Recognition of a UPF0102 protein by a minibinder

An arginine projecting from a strand was the landmark of this site on the UPF0102 protein EV192_106425, from Pseudonocardiaceae. An isoleucine and a second arginine followed it along the strand, and a nearby helix displayed leucine, aspartate, tyrosine, histidine and another arginine. The binder was a 91-residue miniprotein.

Target sequence: MTTRPANPRHELGKRGEDLAVDYLTRHGLKFLIRNWRCREGEVDILLTDDSARVLVACEVKTRSGGGFGTPAEAVDDEKARRVRLVATHWLAHFKVPWVPIRGDIMSIVWPPNTTPRIRHWKGAF

Starting binder sequence: PIRLKVKDPKLRKLLDEFVQKGLAFLYMNSDGEEVYEYDPEQILRKLAKGEVDARDVIELAKEVGDEEFLKGIKERNKDNPYVKKYKKLLE

Modelled complex:
Amino acid sequence: MTTRPANPRHELGKRGEDLAVDYLTRHGLKFLIRNWRCREGEVDILLTDDSARVLVACEVKTRSGGGFGTPAEAVDDEKARRVRLVATHWLAHFKVPWVPIRGDIMSIVWPPNTTPRIRHWKGAF
Amino acid sequence: PIRLKVKDPKLRKLLDEFVQKGLAFLYMNSDGEEVYEYDPEQILRKLAKGEVDARDVIELAKEVGDEEFLKGIKERNKDNPYVKKYKKLLE
């Protein structure tokens, strides 16, 4: 497979997702999969929180500047609905008994050549 | 893990380098405050493998004043060539 240099926006998004996985797993969540897709849409990261017995669907928004924004700006009601359907599909596909789904948002502000800043909105949708 | 709200510019610069290298996090807590977080155990394991700069690790431990972390550097890495190079900083 030939890899081409990604445009800066795609690279920033991938770096943001890498950071999000690292943060979430070091805070006790168990990583399952990234970029899970089905007919209804896609979800950035799926994890379990075994202590709370939930499936966590985490959407990652990485920006090169400005503020963190609000949860509603990152994931509107229709996106939230699709992400929950996609997470439900994951459970069905892998024959995992149903557990509640928690929608999380990871907001990252990562200006060029600077320190990334993280905000984790638990249960934002 | 150790969590710090940092006012000192020297310590902040050092922690920013650790964040950029994936050895720490900078995040916003629920009160809207910036917090640095690092795990001395993770850093000590990486130090033992030569995967982090021993000078930076020693300096962090000293600047924070984390005596347990500094003791871990001295005792768990006493035969580590990367640490031996900076023996004076540990004294």

All effects on binding were estimated from modeled structures, and neither the structures nor the effects were tested by experiment.

In the starting complex, the binder's second strand paired with the target strand, with binder L26 and M28 forming backbone hydrogen bonds to target I118. Binder E34 made a salt bridge to the landmark arginine, R117. Binder F25 lay against the target helix, while the binder's first helix met the target loop at T115 and P116. Each mutant below was compared with the template, meaning the best design up to that point.

1. The first mutant was N29E/Q42Y. Binder N29, in the second strand, had no steady partner, while Q42, in the second helix, hydrogen-bonded to target R26. Predicted binding was stronger, and the mutant became the template. Y42 kept the hydrogen bond and also packed against R26, whereas E29 only grazed target R119. Elsewhere, binder F25 gained contact with target I118, and binder M28 lost its packing against R119. An aromatic ring offers arginine a broad surface, and glutamate complements its charge, so either swap could have contributed.

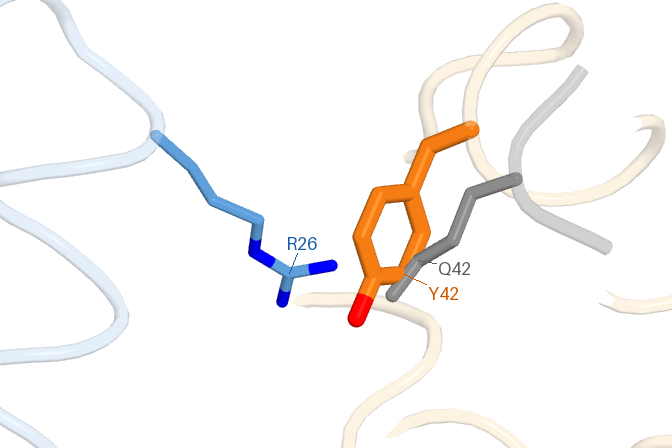
The Q42Y swap beside target R26, with the old side chain in gray, the new one in orange and the target in blue. Each close-up shows one of several predicted models, with close polar atoms joined by dashes; the text goes by what most predictions agree on, which may be fewer bonds.

2. M28D put an acid in the second strand, where methionine had rested on target F68 and shared a backbone hydrogen bond with target I118. Predicted binding was essentially unchanged, and the template was retained. D28 preserved both contacts and added salt bridges to target R117 and R119, while the hydrogen bond to target T115 passed from binder D16 to Q20. The cost of stripping water from a carboxylate may have offset the new ion pairs.

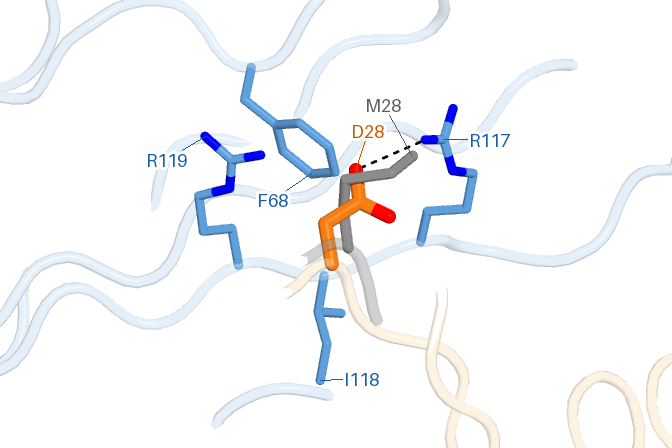
M28D with target F68, R117, I118 and R119.

3. V19L/F25E altered the first helix and the second strand. Binder V19 had touched target T115 and P116, and F25 had nestled among target L19, D22, Y23, R26, H27 and I118. The pair was expected to reduce affinity greatly and was discarded. The mutant could not be placed reliably on the target, so its contacts were unknown. Exchanging a well-surrounded ring for a charge was the likelier cause, although the larger leucine could not be excluded.

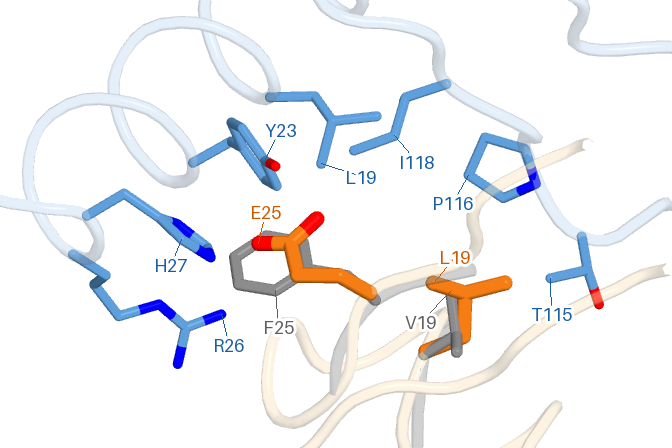
V19L/F25E laid onto the template's pose, with target L19, Y23, R26, H27, T115, P116 and I118.

4. F25D changed only the phenylalanine that had reached from the target helix to target I118. Predicted binding was far weaker, and the template stood. No dependable model of the complex emerged. Aspartate is too short and polar to replace the packing of a phenyl ring, and it would bring a negative charge near target D22. This single swap suggested that F25 was an anchor of the interface.

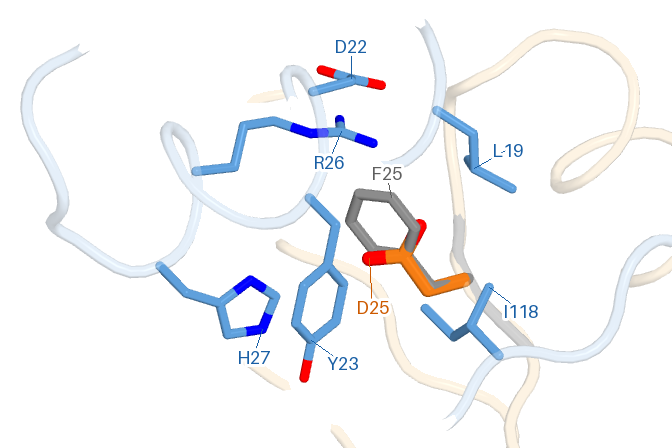
F25D superimposed on the template's pose, among target L19, D22, Y23, R26, H27 and I118.

5. L23K/E34I combined a loop swap with one in the third strand. Binder L23 had only brushed target R26, whereas E34 had lain against target R117 and formed a salt bridge with it. By the score this mutant was far inferior, and it was set aside. Its position on the target was uncertain. Isoleucine cannot pair with the charge of arginine, which offered one explanation, but a lysine near R26 might also have been repelled.

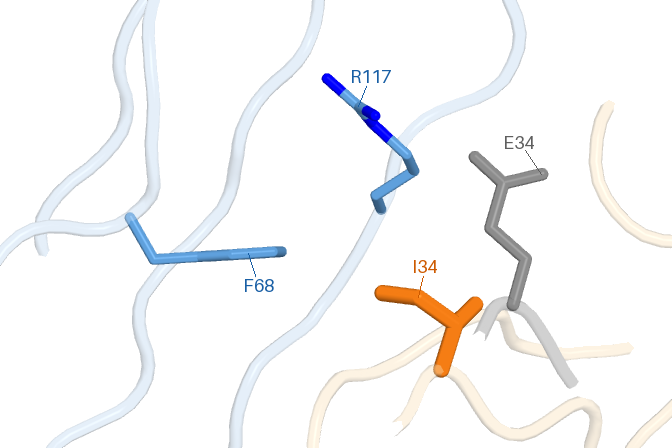
E34I with target F68 and R117.

6. In L26W/Y42D, a strand residue grew and a helix residue shrank. Binder L26 had packed against target T115 and R117 while its backbone bonded to I118, and Y42 had engaged target R26. The swaps were predicted to be very harmful, and neither was kept. Modeling gave no trustworthy arrangement of the partners. Tryptophan may have crowded the paired strands, and aspartate, though opposite in charge to R26, lacked the packing surface of tyrosine.

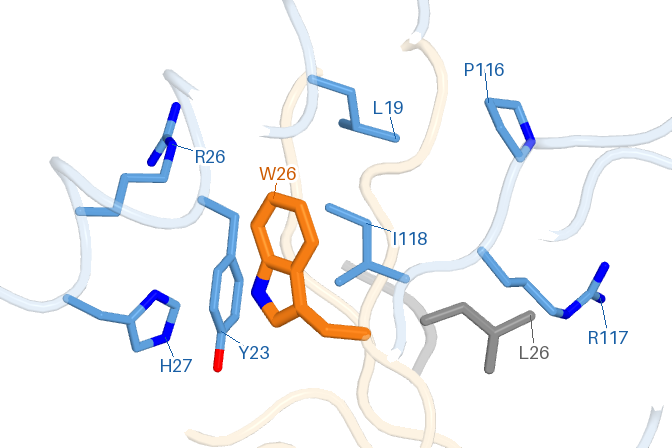
L26W with target P116, R117 and I118 and the helix residues L19, Y23, R26 and H27.

7. G22A added a methyl group to a binder loop residue whose backbone had hydrogen-bonded to target R26. The swap was predicted to be harmless but brought no clear gain, so the template kept glycine. A22 made the same bond. Since that interaction belonged to the main chain, a small side chain could apparently be accommodated without disturbing it.

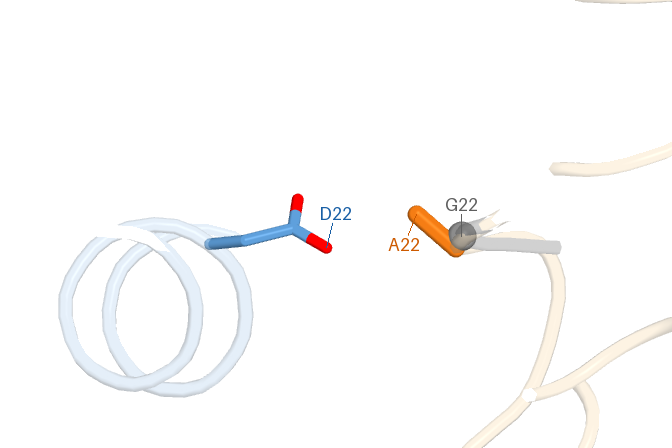
G22A with target D22.

8. M28V/E34S shortened side chains on the second and third strands. Binder M28 had contacted target F68 and the backbone of I118, and E34 had paired with target R117. A large reduction in affinity was expected, and the template was unchanged. No bound geometry could be assigned with confidence. Serine has neither the reach nor the charge of glutamate, and valine may have fallen short of F68, but the two effects could not be separated.

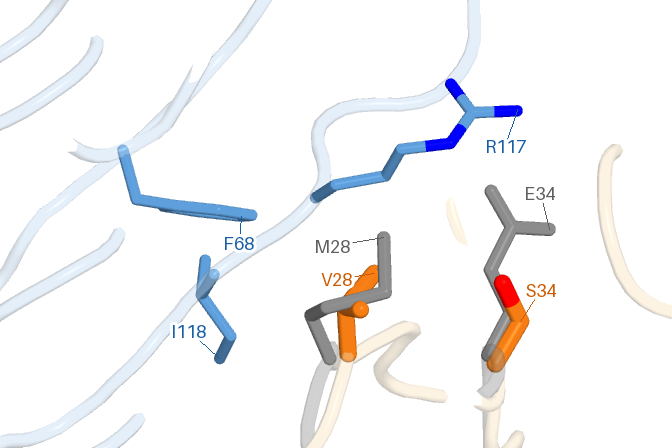
M28V/E34S laid onto the template's pose, with target F68, R117 and I118.

9. S30E replaced a binder loop serine that had made only glancing contact with target R119. This swap was expected to enhance affinity, and it joined N29E/Q42Y in the template. E30 formed a salt bridge with R119. Nearby, binder Y27 gained packing against R119, and binder M28 against both R117 and R119. The longer, charged side chain probably reached an arginine that serine could not hold, and may have steadied it against the binder's strand.

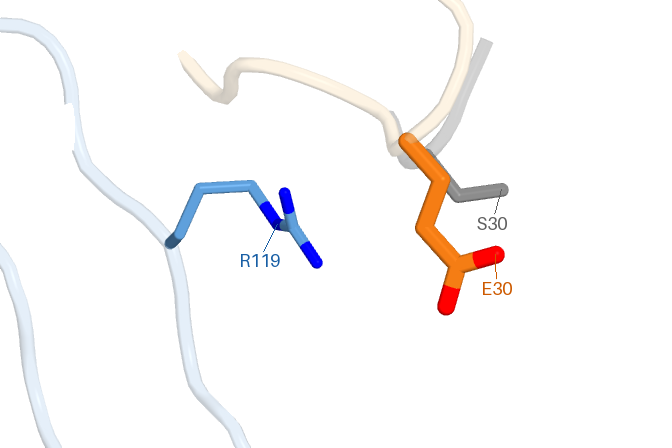
S30E with target R119.

10. F25D/L26K introduced adjacent charges into the second strand. Binder F25 had contacted the target helix and I118, while L26 had lain against target T115 and R117. Predicted binding fell far below that of the new template, and the mutant was dropped. It had no well-defined placement. F25D had been enough for a large loss in mutant 4, so any further penalty from lysine near R117 remained conjectural.

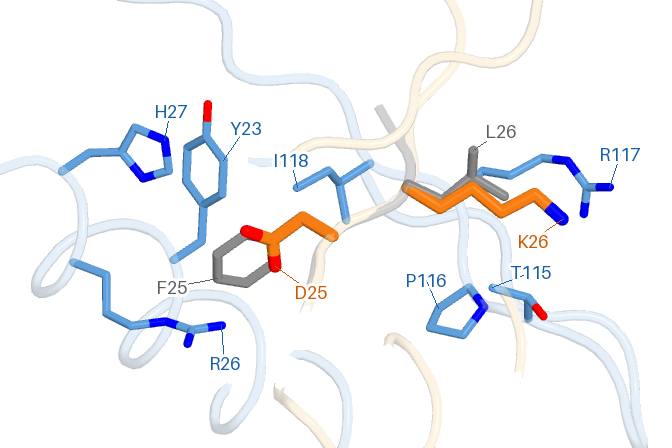
F25D/L26K overlaid on the template's pose, with target Y23, R26, H27 and T115 through I118.

11. A24L/Y42Q enlarged a loop residue and restored the original glutamine. Binder A24 had lightly touched target R26, and Y42 had both packed against and hydrogen-bonded to it. The combination was predicted to be severely harmful and was not carried forward. The complex could not be modeled reliably. Because the starting design had docked with Q42, crowding by leucine seemed plausible, perhaps compounded by loss of the ring.

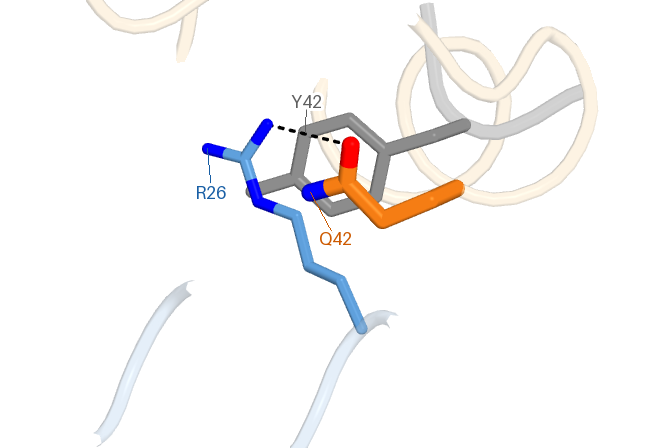
Y42Q with target R26.

12. M28D/E29N moved a negative charge one place along the second strand. Binder M28 had packed against target F68, R117 and R119, with backbone hydrogen bonds to I118 and R119, while E29 had scarcely reached R119. The mutant was superior by the score and became the template. D28 retained the F68 contact and the I118 bond and formed a salt bridge with R117. Binder D16 and Q20 now packed against target T115, with Q20 taking over the hydrogen bond from D16, while binder F25 and Y27 lost contact with I118 and R119, respectively. M28D alone had been neutral in mutant 2, so context may have mattered. With E30 present, restoring N29 avoided three consecutive acids, although neither swap could be credited alone.

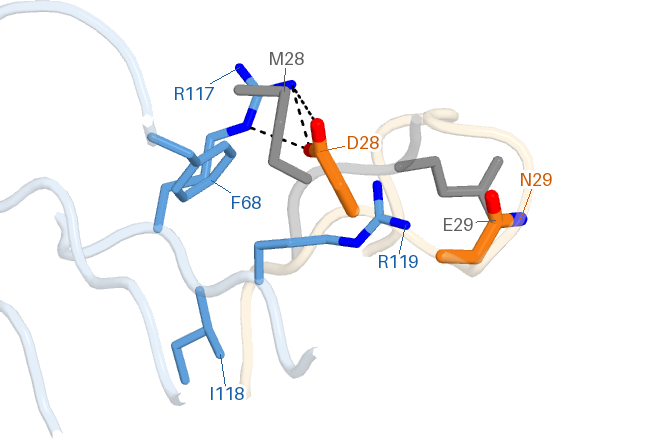
M28D/E29N with target F68, R117, I118 and R119.

13. E37Q removed the charge from a third-strand residue that had hydrogen-bonded to target H27 and packed against it. Predicted binding was weaker, so E37 stayed. Q37 kept a hydrogen bond but lost the packing. A carboxylate generally accepts a hydrogen bond from histidine more strongly than an amide does, which may explain why similar size was insufficient.

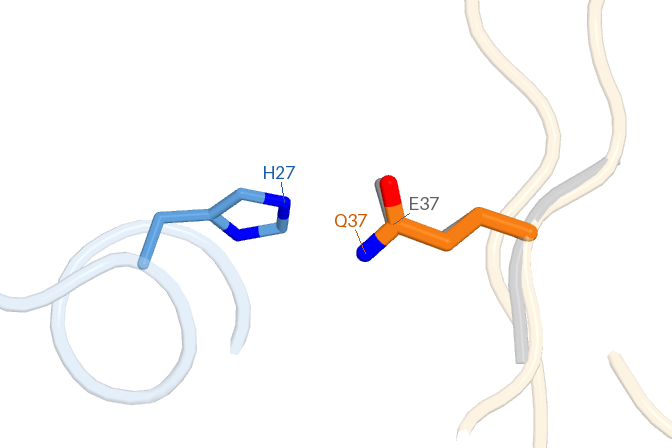
E37Q with target H27.

14. F25E/Y27F changed two aromatic residues of the second strand. Binder F25 had sat against the target helix, and Y27 against target Y23 and I118. The mutant was expected to have sharply reduced affinity and was rejected. Its binding mode was unresolved. As in every mutant with an acid at position 25, loss of that ring was the likely cause, which left the value of the Y27 hydroxyl unknown.

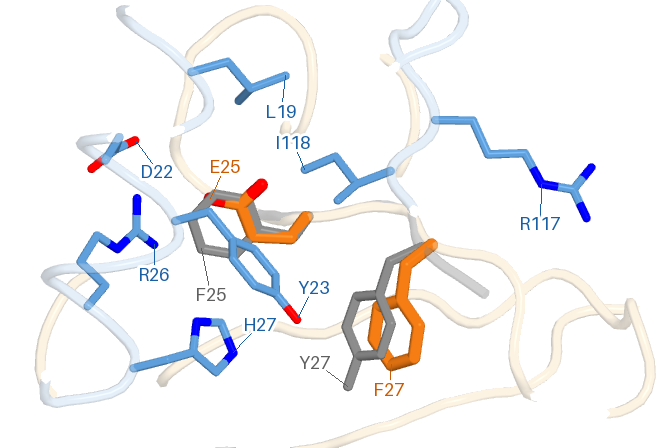
F25E/Y27F laid onto the template's pose, with target L19, D22, Y23, R26, H27, R117 and I118.

15. E34R/Y42F reversed one charge and removed a hydroxyl. Binder E34 had formed its salt bridge with target R117, and Y42 in this template had simply packed against target R26. The result was inferior by the score, and the template held. F42 still lay against R26, and R34 still packed against R117, but now with like charges close together. Repulsion was the more probable cause. The loss was milder than in mutants 5 and 8, perhaps because arginine preserved the packing or D28 offered R117 another partner, though the accompanying swaps also differed.

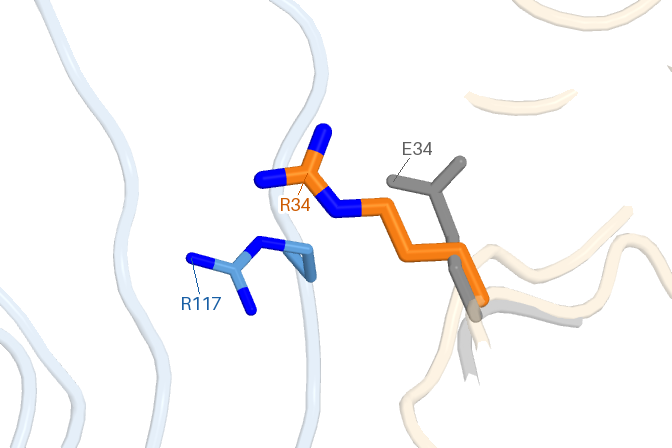
E34R with target R117.

16. D28I/E34M made two strand positions nonpolar. Both binder acids had formed salt bridges with target R117, and D28 had also contacted target F68 and I118. Predicted binding was much weaker, and the swaps were not adopted. No credible docked structure was obtained. R117 would have lost both of its counter-charges, and nonpolar contact presumably could not compensate.

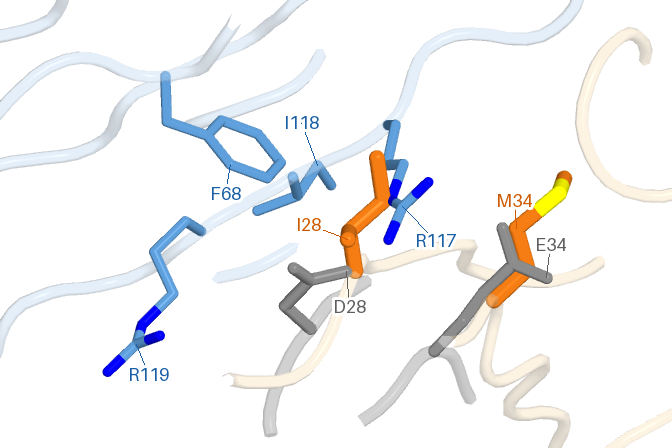
D28I/E34M superimposed on the template's pose, with target F68, R117, I118 and R119.

The best design overall was mutant 12, which differed from the start by M28D/S30E/Q42Y, position 29 having returned to asparagine. Its predicted binding was far stronger than that of the starting design, and its interface was modeled with confidence.

Final binder sequence: PIRLKVKDPKLRKLLDEFVQKGLAFLYDNEDGEEVYEYDPEYILRKLAKGEVDARDVIELAKEVGDEEFLKGIKERNKDNPYVKKYKKLLE

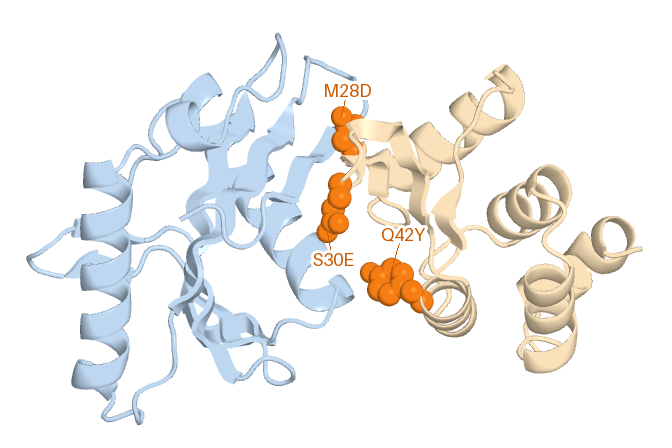
The whole final complex, with the target in pale blue, the binder in pale orange and the side chains that differ from the start as orange spheres.

The predictions favored a binder that paired a strand with target I118, through the backbone at positions 26 and 28, and set a phenylalanine at position 25 against the target helix. Binder L26 and Y27 extended this packing, while D16, V19 and Q20 covered the target loop around T115. Tyrosine at binder position 42 appeared to suit target R26, although that position was never varied alone.

Around this core, the predictions favored acids with specific partners: binder E34 and, in the final context, D28 for target R117, binder E30 for target R119, and binder E37 for target H27. Glycine and alanine served about equally at binder position 22. The changes to avoid were an acid at position 25, neutralization at position 37 and, on the evidence of paired swaps only, loss of the acid at position 34, added bulk at position 24, and a bulky or basic residue at position 26.